Antibody Fv design against a TACK group ATPase

Target, an ATPase from the TACK group (possibly a single domain; residues unprefixed): MVVKVVKRNGSVEEFAREKLVTSILKTGSDLCTARELAEEVERHFAGRDEVKSEEIRSKVLELLKEKDVRLYENWIVYDRAVKKRL

Starting Fv (heavy chain H:, light chain L:, each numbered sequentially): VH: QVQLKESGPGLVQPSQTLSLTCTVSGFSSTVYIDNWVRQATGRGLEWMGGVARSGRTFYNSALKSRLTITRDTSKSQVFLKMHSLQSEDTATYYCARDILIDTSDTLVMVAWGQGTTVTVSS VL: DIQMTQSPASLSASLGETVTIECRASEDIDDYLAWYQQKPGKSPQLLIYNADNLFTGVPSRFSGSGSGTQYSLKINSLQSEDVASYFCQHNITTPETFGGGTKLELK

Computed backbone of the complex, before any changes:
């Protein structure tokens, strides 16, 4: 199953789990945590044909805040790789 | 509502060290960065550096060699020290807090102090 | 570092006119752009965040647009209280650099 991600500007790209894992790692998480969170995001949107990038971002932020508030803060503080919309 | 106020000397001599204090009052979100921004008369705004709630510091690379930003959380104060002052450091110095706006996942400099003017002259 | 180029540096316009101020980033800032108004002798005040969102209390005659590397601030129906300097800023990463500013004056 391939979920399409609709960006704010209207462009469409395929959901890339590896891209999400990399973004989470940039917050300072270990690899196991990054893979678990990315997998949970992927499960959350399973069955959807299209998902807005904002929805993915919101879910990621929710999970980061629950897991470790430090990771959440790093996502929103001054790192292009972390801040860029999915 | 968060409020910020800068304080420090108005006049300093070249080669001396500038020390400024930003006193923060009121409440804001649990994620923020307190920044120093300066503006020479008739010129643009220059971000100097900041300190996040966690204590992590960030610096403009052009100023990093002579700039130190610290804080005292018990007094809700943020400090700027800048060494080796020159005439081009004459500016108004602002502190400003990046805070989350509404449901945005982005910090934006919503709260600014009134600024304090520093003149570097012999 | 991401550089912000703002144009024009100064602008004169009459009451009721529409003006546009441009801001260009040296690389894609993905709408992480803010606009500030600075009246003479005052500190900057937030107008627009995330490229096109009006901050609370800002008059609707202000609007922001753009994407990628090119952004604009538009002021419809210019009022006398709009005489100020205007600055763009990216906040996608550190350093959070500002444009050089645009000084708006009445004719």
């Amino acid at each position: 199953m391939v979920v399409k991600v609709v960006k704010r500007n209207g462009s469409v790209e395929e959901f890339a789990r590896e891209k999400l894992v990399t973004s989470i790692l940039k917050t300072g998480s270990d690899l196991c945590t990054a893979r678990e969170l990315a997998e949970e995001v992927e499960r959350h949107f399973a069955g959807r044909d299209e998902v807005k990038s904002e929805e993915i971002r919101s879910k990621v932020l929710e999970l980061l805040k629950e897991k470790d508030v430090r990771l959440y803060e790093n996502w929103i503080v001054y790192d292009r790789a972390v801040k860029k919309r999915l | 509502q968060v409020q910020l106020k800068e304080s420090g000397p108005g006049l300093v001599q070249p080669s001396q060290t500038l020390s400024l204090t930003c006193t923060v009052s009121g409440f804001s979100s649990t994620v923020y960065i307190d920044n120093w921004v300066r503006q020479a008369t008739g010129r643009g705004l220059e971000w100097m550096g900041g300190v996040a709630r966690s204590g992590r510091t960030f610096y403009n690379s052009a100023l990093k060699s002579r700039l130190t930003i610290t804080r005292d959380t018990s007094k809700s104060q943020v400090f700027l020290k800048m060494h080796s002052l020159q005439s081009e450091d004459t500016a108004t110095y602002y502190c400003a807090r990046d805070i989350l706006i509404d449901t945005s996942d982005t910090l934006v400099m919503v709260a600014w102090g009134q600024g304090t003017t520093v003149t570097v002259s012999s | 570092d991401i550089q912000m180029t703002q144009s024009p540096a100064s602008l004169s316009a009459s009451l009721g006119e529409t003006v546009t101020i441009e801001c260009r980033a040296s690389e894609d800032i993905d709408d992480y752009l803010a606009w500030y108004q600075q009246k003479p002798g005052k500190s900057p005040q937030l107008l627009i965040y995330n490229a096109d969102n009006l901050f609370t209390g800002v008059p609707s005659r202000f609007s922001g647009s753009g994407s990628g590397t090119q952004y604009s601030l538009k002021i419809n129906s210019l009022q006398s209280e709009d005489v100020a300097s205007y600055f763009c800023q990216h906040n996608i990463t550190t350093p959070e650099t500002f444009g050089g500013g645009t000084k708006l004056e009445l004719k």

All structures and outcomes here were predicted rather than measured, and real binding may differ.

The first mutant carried H:R56E in CDR-H2, where the arginine had only grazed N74. It ranked higher and became the best design so far. The glutamate merely brushed V77, but the pose shifted: H:F58 reached A81, H:D105 hydrogen-bonded to Y72, and H:L107 made a backbone hydrogen bond with R80. Less positive charge may have suited this arginine- and lysine-rich site.

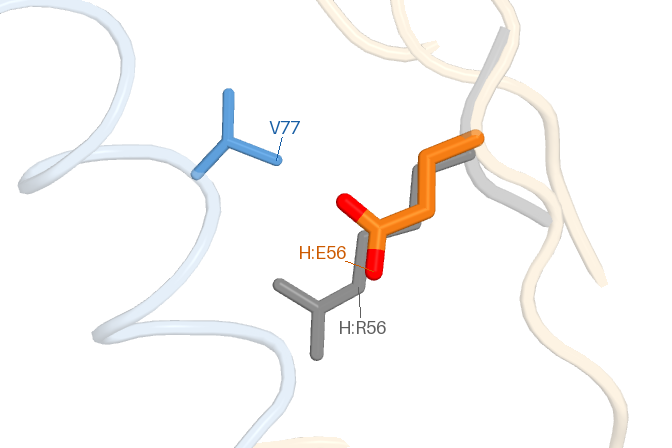
H:R56E near V77, with the old binder laid onto the new pose, the old side chain gray, the new one orange and target residues blue. Here and below, any dashes link polar atoms that lie close in one sampled model; a bond that most other predictions lack is treated as absent in the text.

H:R53Y replaced a CDR-H2 salt bridge partner of E73, while H:D105W replaced the CDR-H3 aspartate touching L61 and Y72. The pair ranked far lower, with no reliable placement on the target. The lost charge pair or the bulky tryptophan could have been responsible.

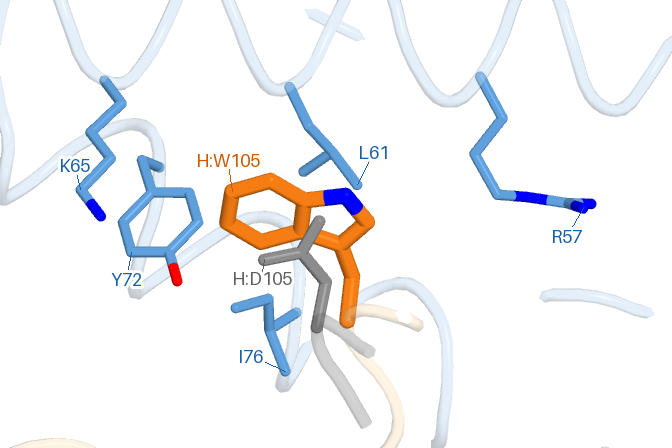
H:D105W with R57, L61, Y72 and I76.

H:V31K altered a CDR-H1 valine resting against E73 and I76, and L:I92V shortened a CDR-L3 residue against K84. This mutant ranked far lower and its pose was uncertain. Lysine may have fitted poorly beside the nonpolar I76, though the light-chain mutation could also have mattered.

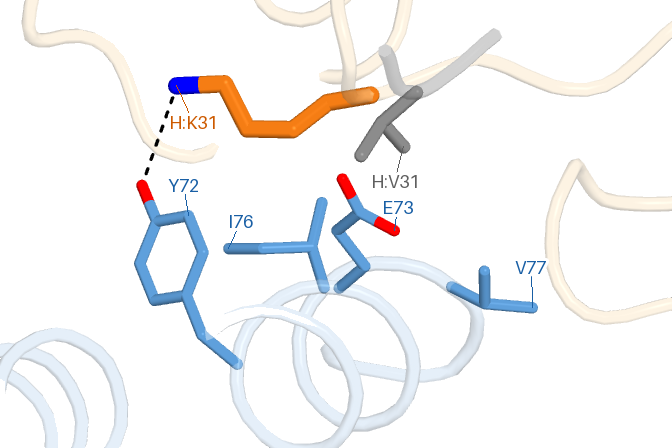
H:V31K with Y72, E73, I76 and V77.

H:D105A alone removed the side chain that touched L61 and hydrogen-bonded to Y72. It ranked lower. Alanine met I76 and made a backbone hydrogen bond with R57, but light-chain hydrogen bonds to K84 and R80 disappeared. A methyl group was probably too short to bridge L61 and Y72.

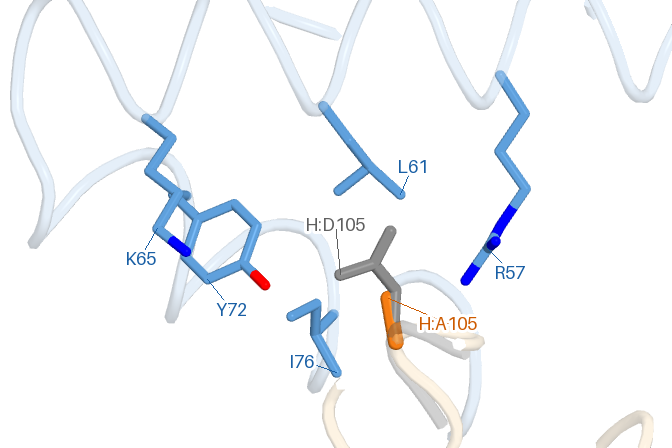
H:D105A with R57, L61, Y72 and I76.

H:D105Y put a tyrosine at that same spot, together with H:S104T at a neighbor lacking any steady contact. The ranking was essentially unchanged. The tyrosine lay against S58, L61 and Y72 with a backbone hydrogen bond to R57, while the threonine skimmed E54 and R57. The ring evidently could fit, but the pair brought no net gain.

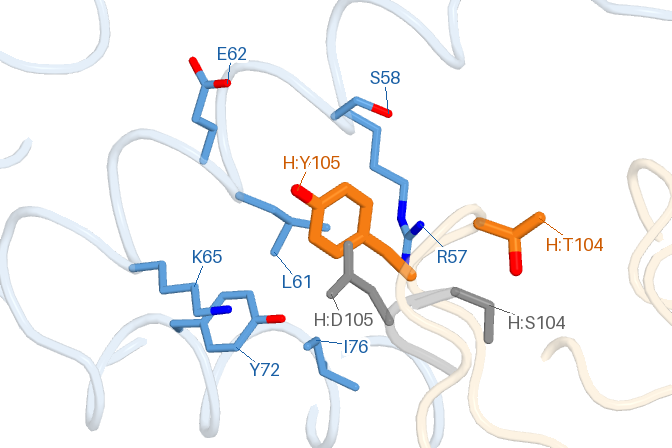
H:S104T and H:D105Y with R57, S58, L61 and Y72.

H:L107Y enlarged a CDR-H3 leucine that sat against I76 and made a backbone hydrogen bond with R80. The mutant ranked far lower, and no dependable pose emerged. This position probably lacked room for an aromatic ring.

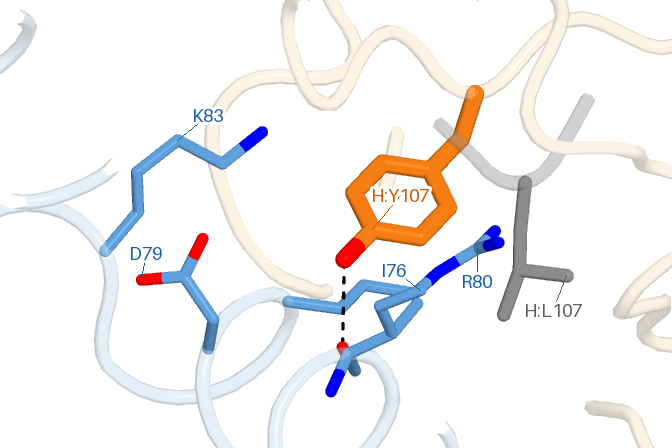
H:L107Y with I76, D79, R80 and K83.

In CDR-H1, H:T30D replaced a threonine hydrogen-bonded to E73. It ranked lower. The aspartate hardly met E73, plausibly because the two negative charges repelled, and L:D30 and L:Y32 also lost hold of K84.

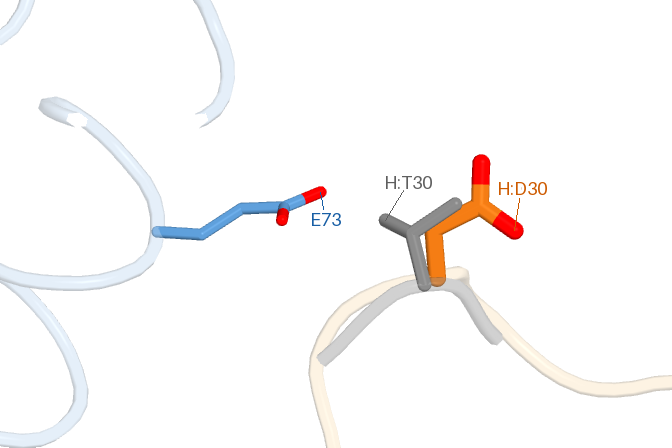
H:T30D beside E73.

H:V31P changed the valine against E73 and I76, and H:A52Y changed a CDR-H2 alanine against V77. Together they ranked far lower, without a trustworthy pose. Proline may have distorted its loop, or tyrosine may have overfilled the space beside V77.

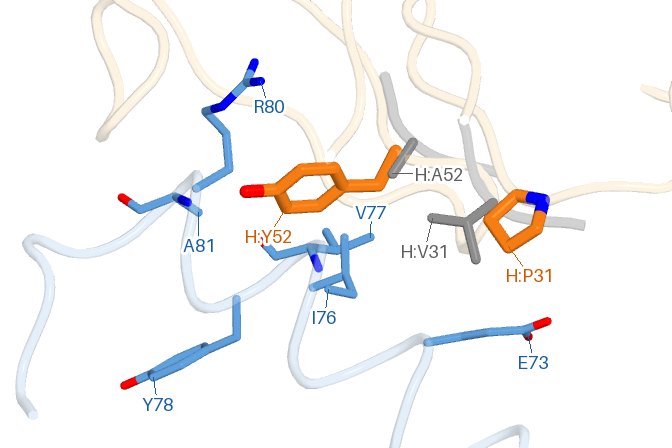
H:V31P and H:A52Y laid onto the earlier design's pose, with E73, I76, V77 and A81.

L:T93F replaced a CDR-L3 threonine that touched K83 and hydrogen-bonded to the R80 backbone. The ranking held about level. Phenylalanine kept the K83 contact but not the hydrogen bond, and the L:D30 salt bridge to K84 was lost. Contact between the ring and the lysine may have offset these losses.

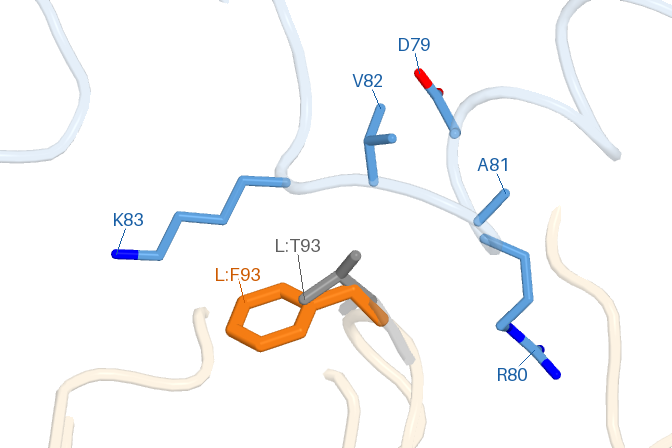
L:T93F with R80, V82 and K83.

H:L100V shortened a CDR-H3 leucine against Y72, and L:E96D shortened a CDR-L3 glutamate salt-bridged to R80. This mutant ranked about the same. Valine only grazed Y72 and I76, and L:D30 lost its salt bridge to K84. Aspartate still paired with R80, suggesting that charge mattered more than length there.

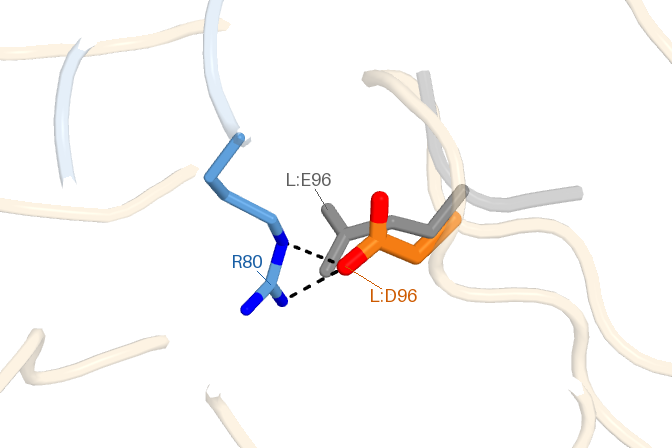
L:E96D beside R80.

H:L100I changed the leucine against Y72 again, now alongside H:D105Y at the aspartate touching L61 and Y72. The combination ranked far higher, and both mutations were carried forward. Isoleucine settled against I76, while tyrosine covered S58, L61, E62 and Y72 and made a backbone hydrogen bond with R57. H:T30, H:V31 and H:E56 gained contacts with V69, Y72 and V77, respectively. Since H:D105Y had been neutral alongside H:S104T, the gain may have come from isoleucine or from the two residues jointly covering this largely nonpolar helical surface.

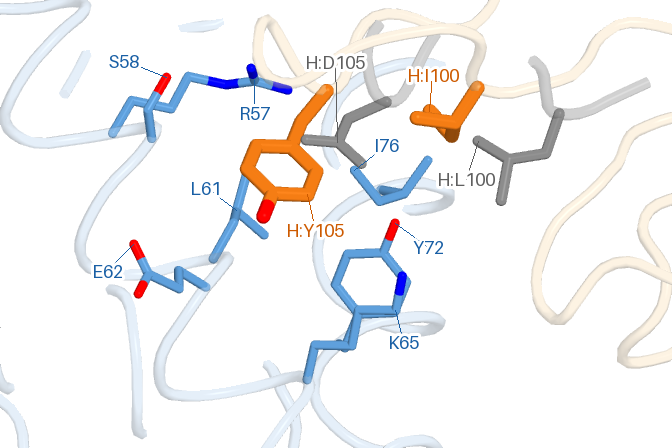
H:L100I and H:D105Y with R57, S58, L61, E62, Y72 and I76.

H:S54A replaced a CDR-H2 serine with a backbone hydrogen bond to E73, and L:T93Y replaced the threonine bonded to the R80 backbone. This mutant ranked higher and became the best design so far. Alanine only brushed E73 and tyrosine leaned on K83, while L:Y32 lost K84 and L:N91 lost its backbone hydrogen bond with R80. These contacts did not explain the gain, and neither mutation was tested alone.

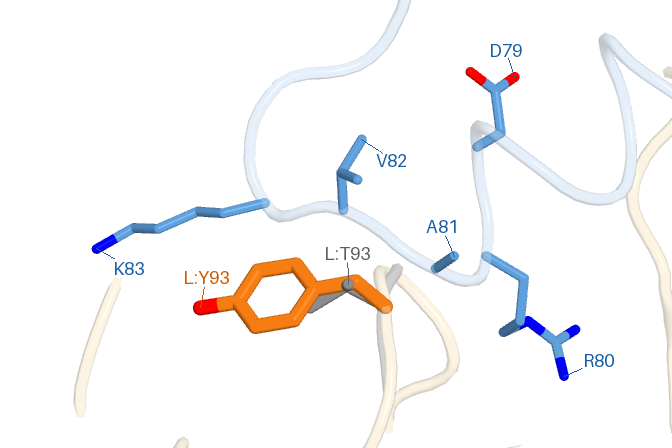
L:T93Y with R80, V82 and K83.

H:A54Y enlarged the alanine that brushed E73, and H:D98E lengthened a CDR-H3 aspartate salt-bridged to R80. The result ranked far lower. Tyrosine reached R70 and E73, glutamate kept the salt bridge, and H:N35 and L:T94 gained hydrogen bonds to R80. However, H:R53 no longer lay against E73 and H:L107 lost its backbone bond with R80, so the added bulk may have disturbed existing contacts.

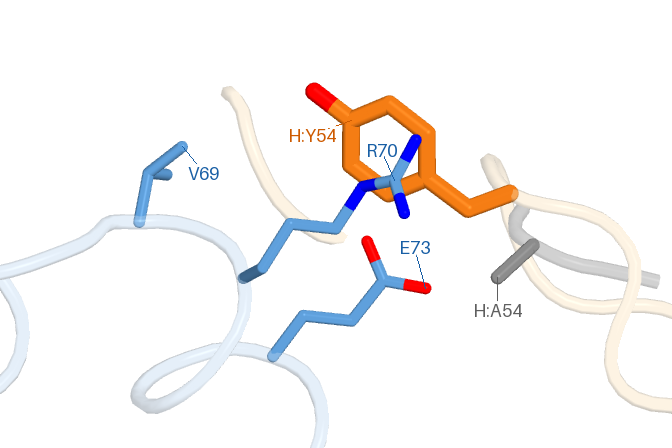
H:A54Y with V69, R70 and E73.

H:F58I replaced the CDR-H2 ring spanning V77 and A81. It ranked lower. Isoleucine reached only A81, and although L:T94 gained a hydrogen bond to the A81 backbone, L:E27 lost its salt bridge to K83. The broader ring probably covered this nonpolar patch better.

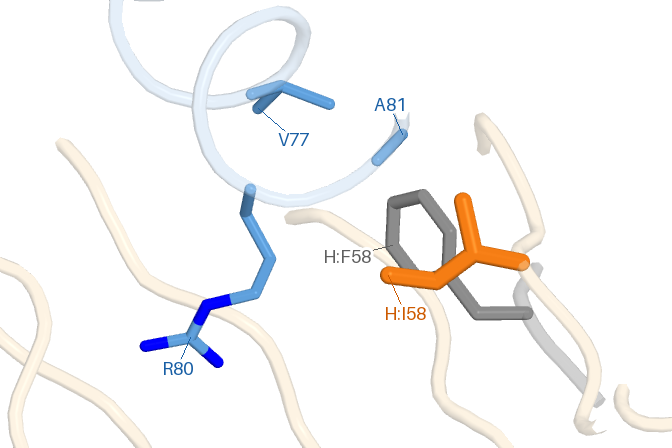
H:F58I with V77, R80 and A81.

H:V31N changed the valine now touching Y72, E73 and I76, while L:Y93F removed the hydroxyl from the ring against K83. The mutant ranked far lower. The pose shifted, with asparagine hydrogen-bonding to E73 and N74 and touching V77, phenylalanine meeting R8 and K83, and H:R53 losing its salt bridge to E73. Phenylalanine had been tolerated at L:93 earlier, making the polar replacement of H:V31 the likelier cause.

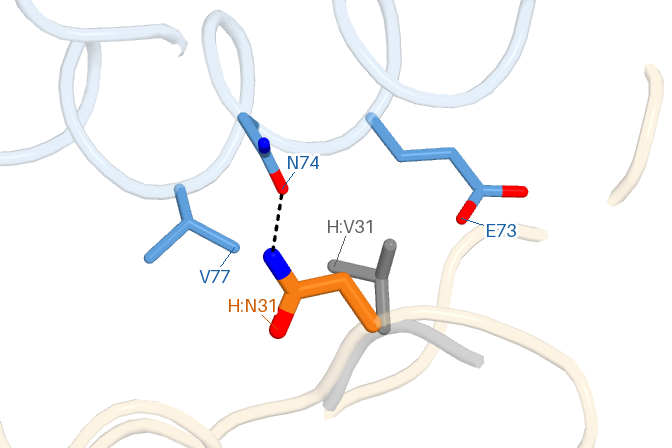
H:V31N with E73, N74 and V77, the old binder laid onto the new pose.

H:A54N changed the alanine at the edge of E73, and L:F55L changed a CDR-L2 residue with no lasting target contact. The ranking barely moved. Asparagine lay against E73 and restored a backbone hydrogen bond, while leucine also made no steady contact. That bond appeared to count for little.

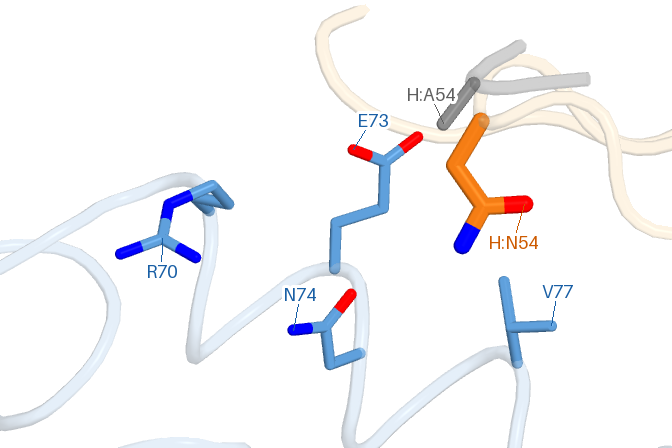
H:A54N with R70, E73, N74 and V77.

In CDR-L3, L:N91H replaced an asparagine that skimmed R80, and L:Y93V replaced the tyrosine against K83. This mutant ranked level with the best design so far. Histidine made a backbone hydrogen bond with R80 and valine touched R80, V82 and K83, but H:F58 lost V77. The gains and losses may have cancelled.

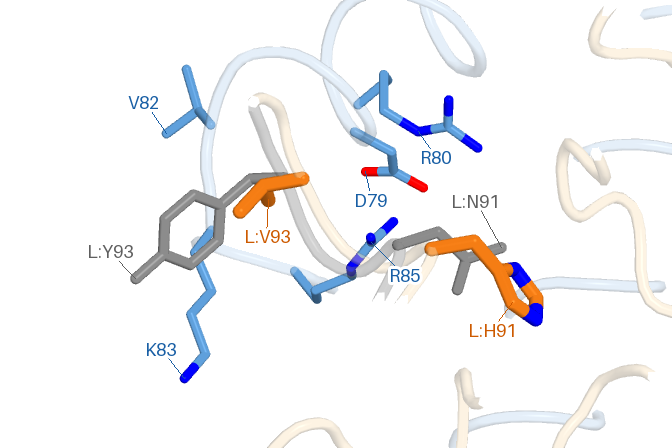
L:N91H and L:Y93V with R80, V82 and K83.

The best design overall carried H:S54A, H:R56E, H:L100I, H:D105Y and L:T93Y, and ranked far higher than the start, with a confidently predicted interface: VH: QVQLKESGPGLVQPSQTLSLTCTVSGFSSTVYIDNWVRQATGRGLEWMGGVARAGETFYNSALKSRLTITRDTSKSQVFLKMHSLQSEDTATYYCARDIIIDTSYTLVMVAWGQGTTVTVSS VL: DIQMTQSPASLSASLGETVTIECRASEDIDDYLAWYQQKPGKSPQLLIYNADNLFTGVPSRFSGSGSGTQYSLKINSLQSEDVASYFCQHNIYTPETFGGGTKLELK

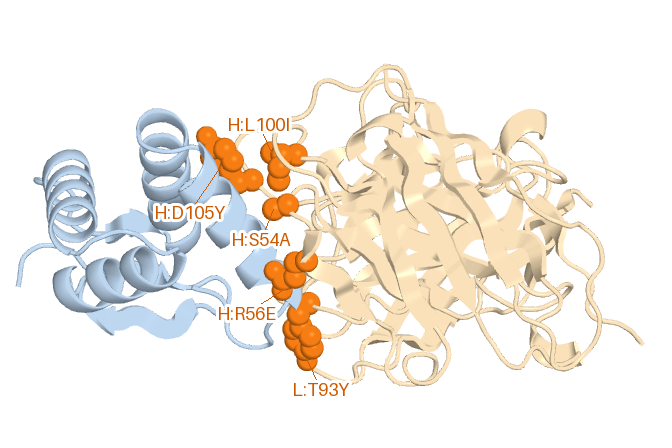
The final complex, target pale blue and binder pale orange, with side chains that differ from the start as orange spheres.

The predictions favored closely fitted nonpolar side chains on the target's helices: valine at H:31 against Y72, E73 and I76, leucine at H:107 against I76, phenylalanine at H:58 over V77 and A81, and isoleucine at H:100 together with tyrosine at H:105, covering I76, L61 and Y72. Around these, the best design paired H:R53 with E73, H:D98 and L:E96 with R80, and L:E27 with K83. Glutamate was preferred to arginine at H:56, while L:93 accepted several side chains.

The predictions disfavored an acid at H:30 beside E73, tyrosine at H:107, alanine at H:105 and isoleucine at H:58. Replacing H:V31 with lysine, proline or asparagine, placing tyrosine at H:52, H:53 or H:54, and introducing H:D105W or H:D98E also warrant caution, though each was tried only alongside another mutation.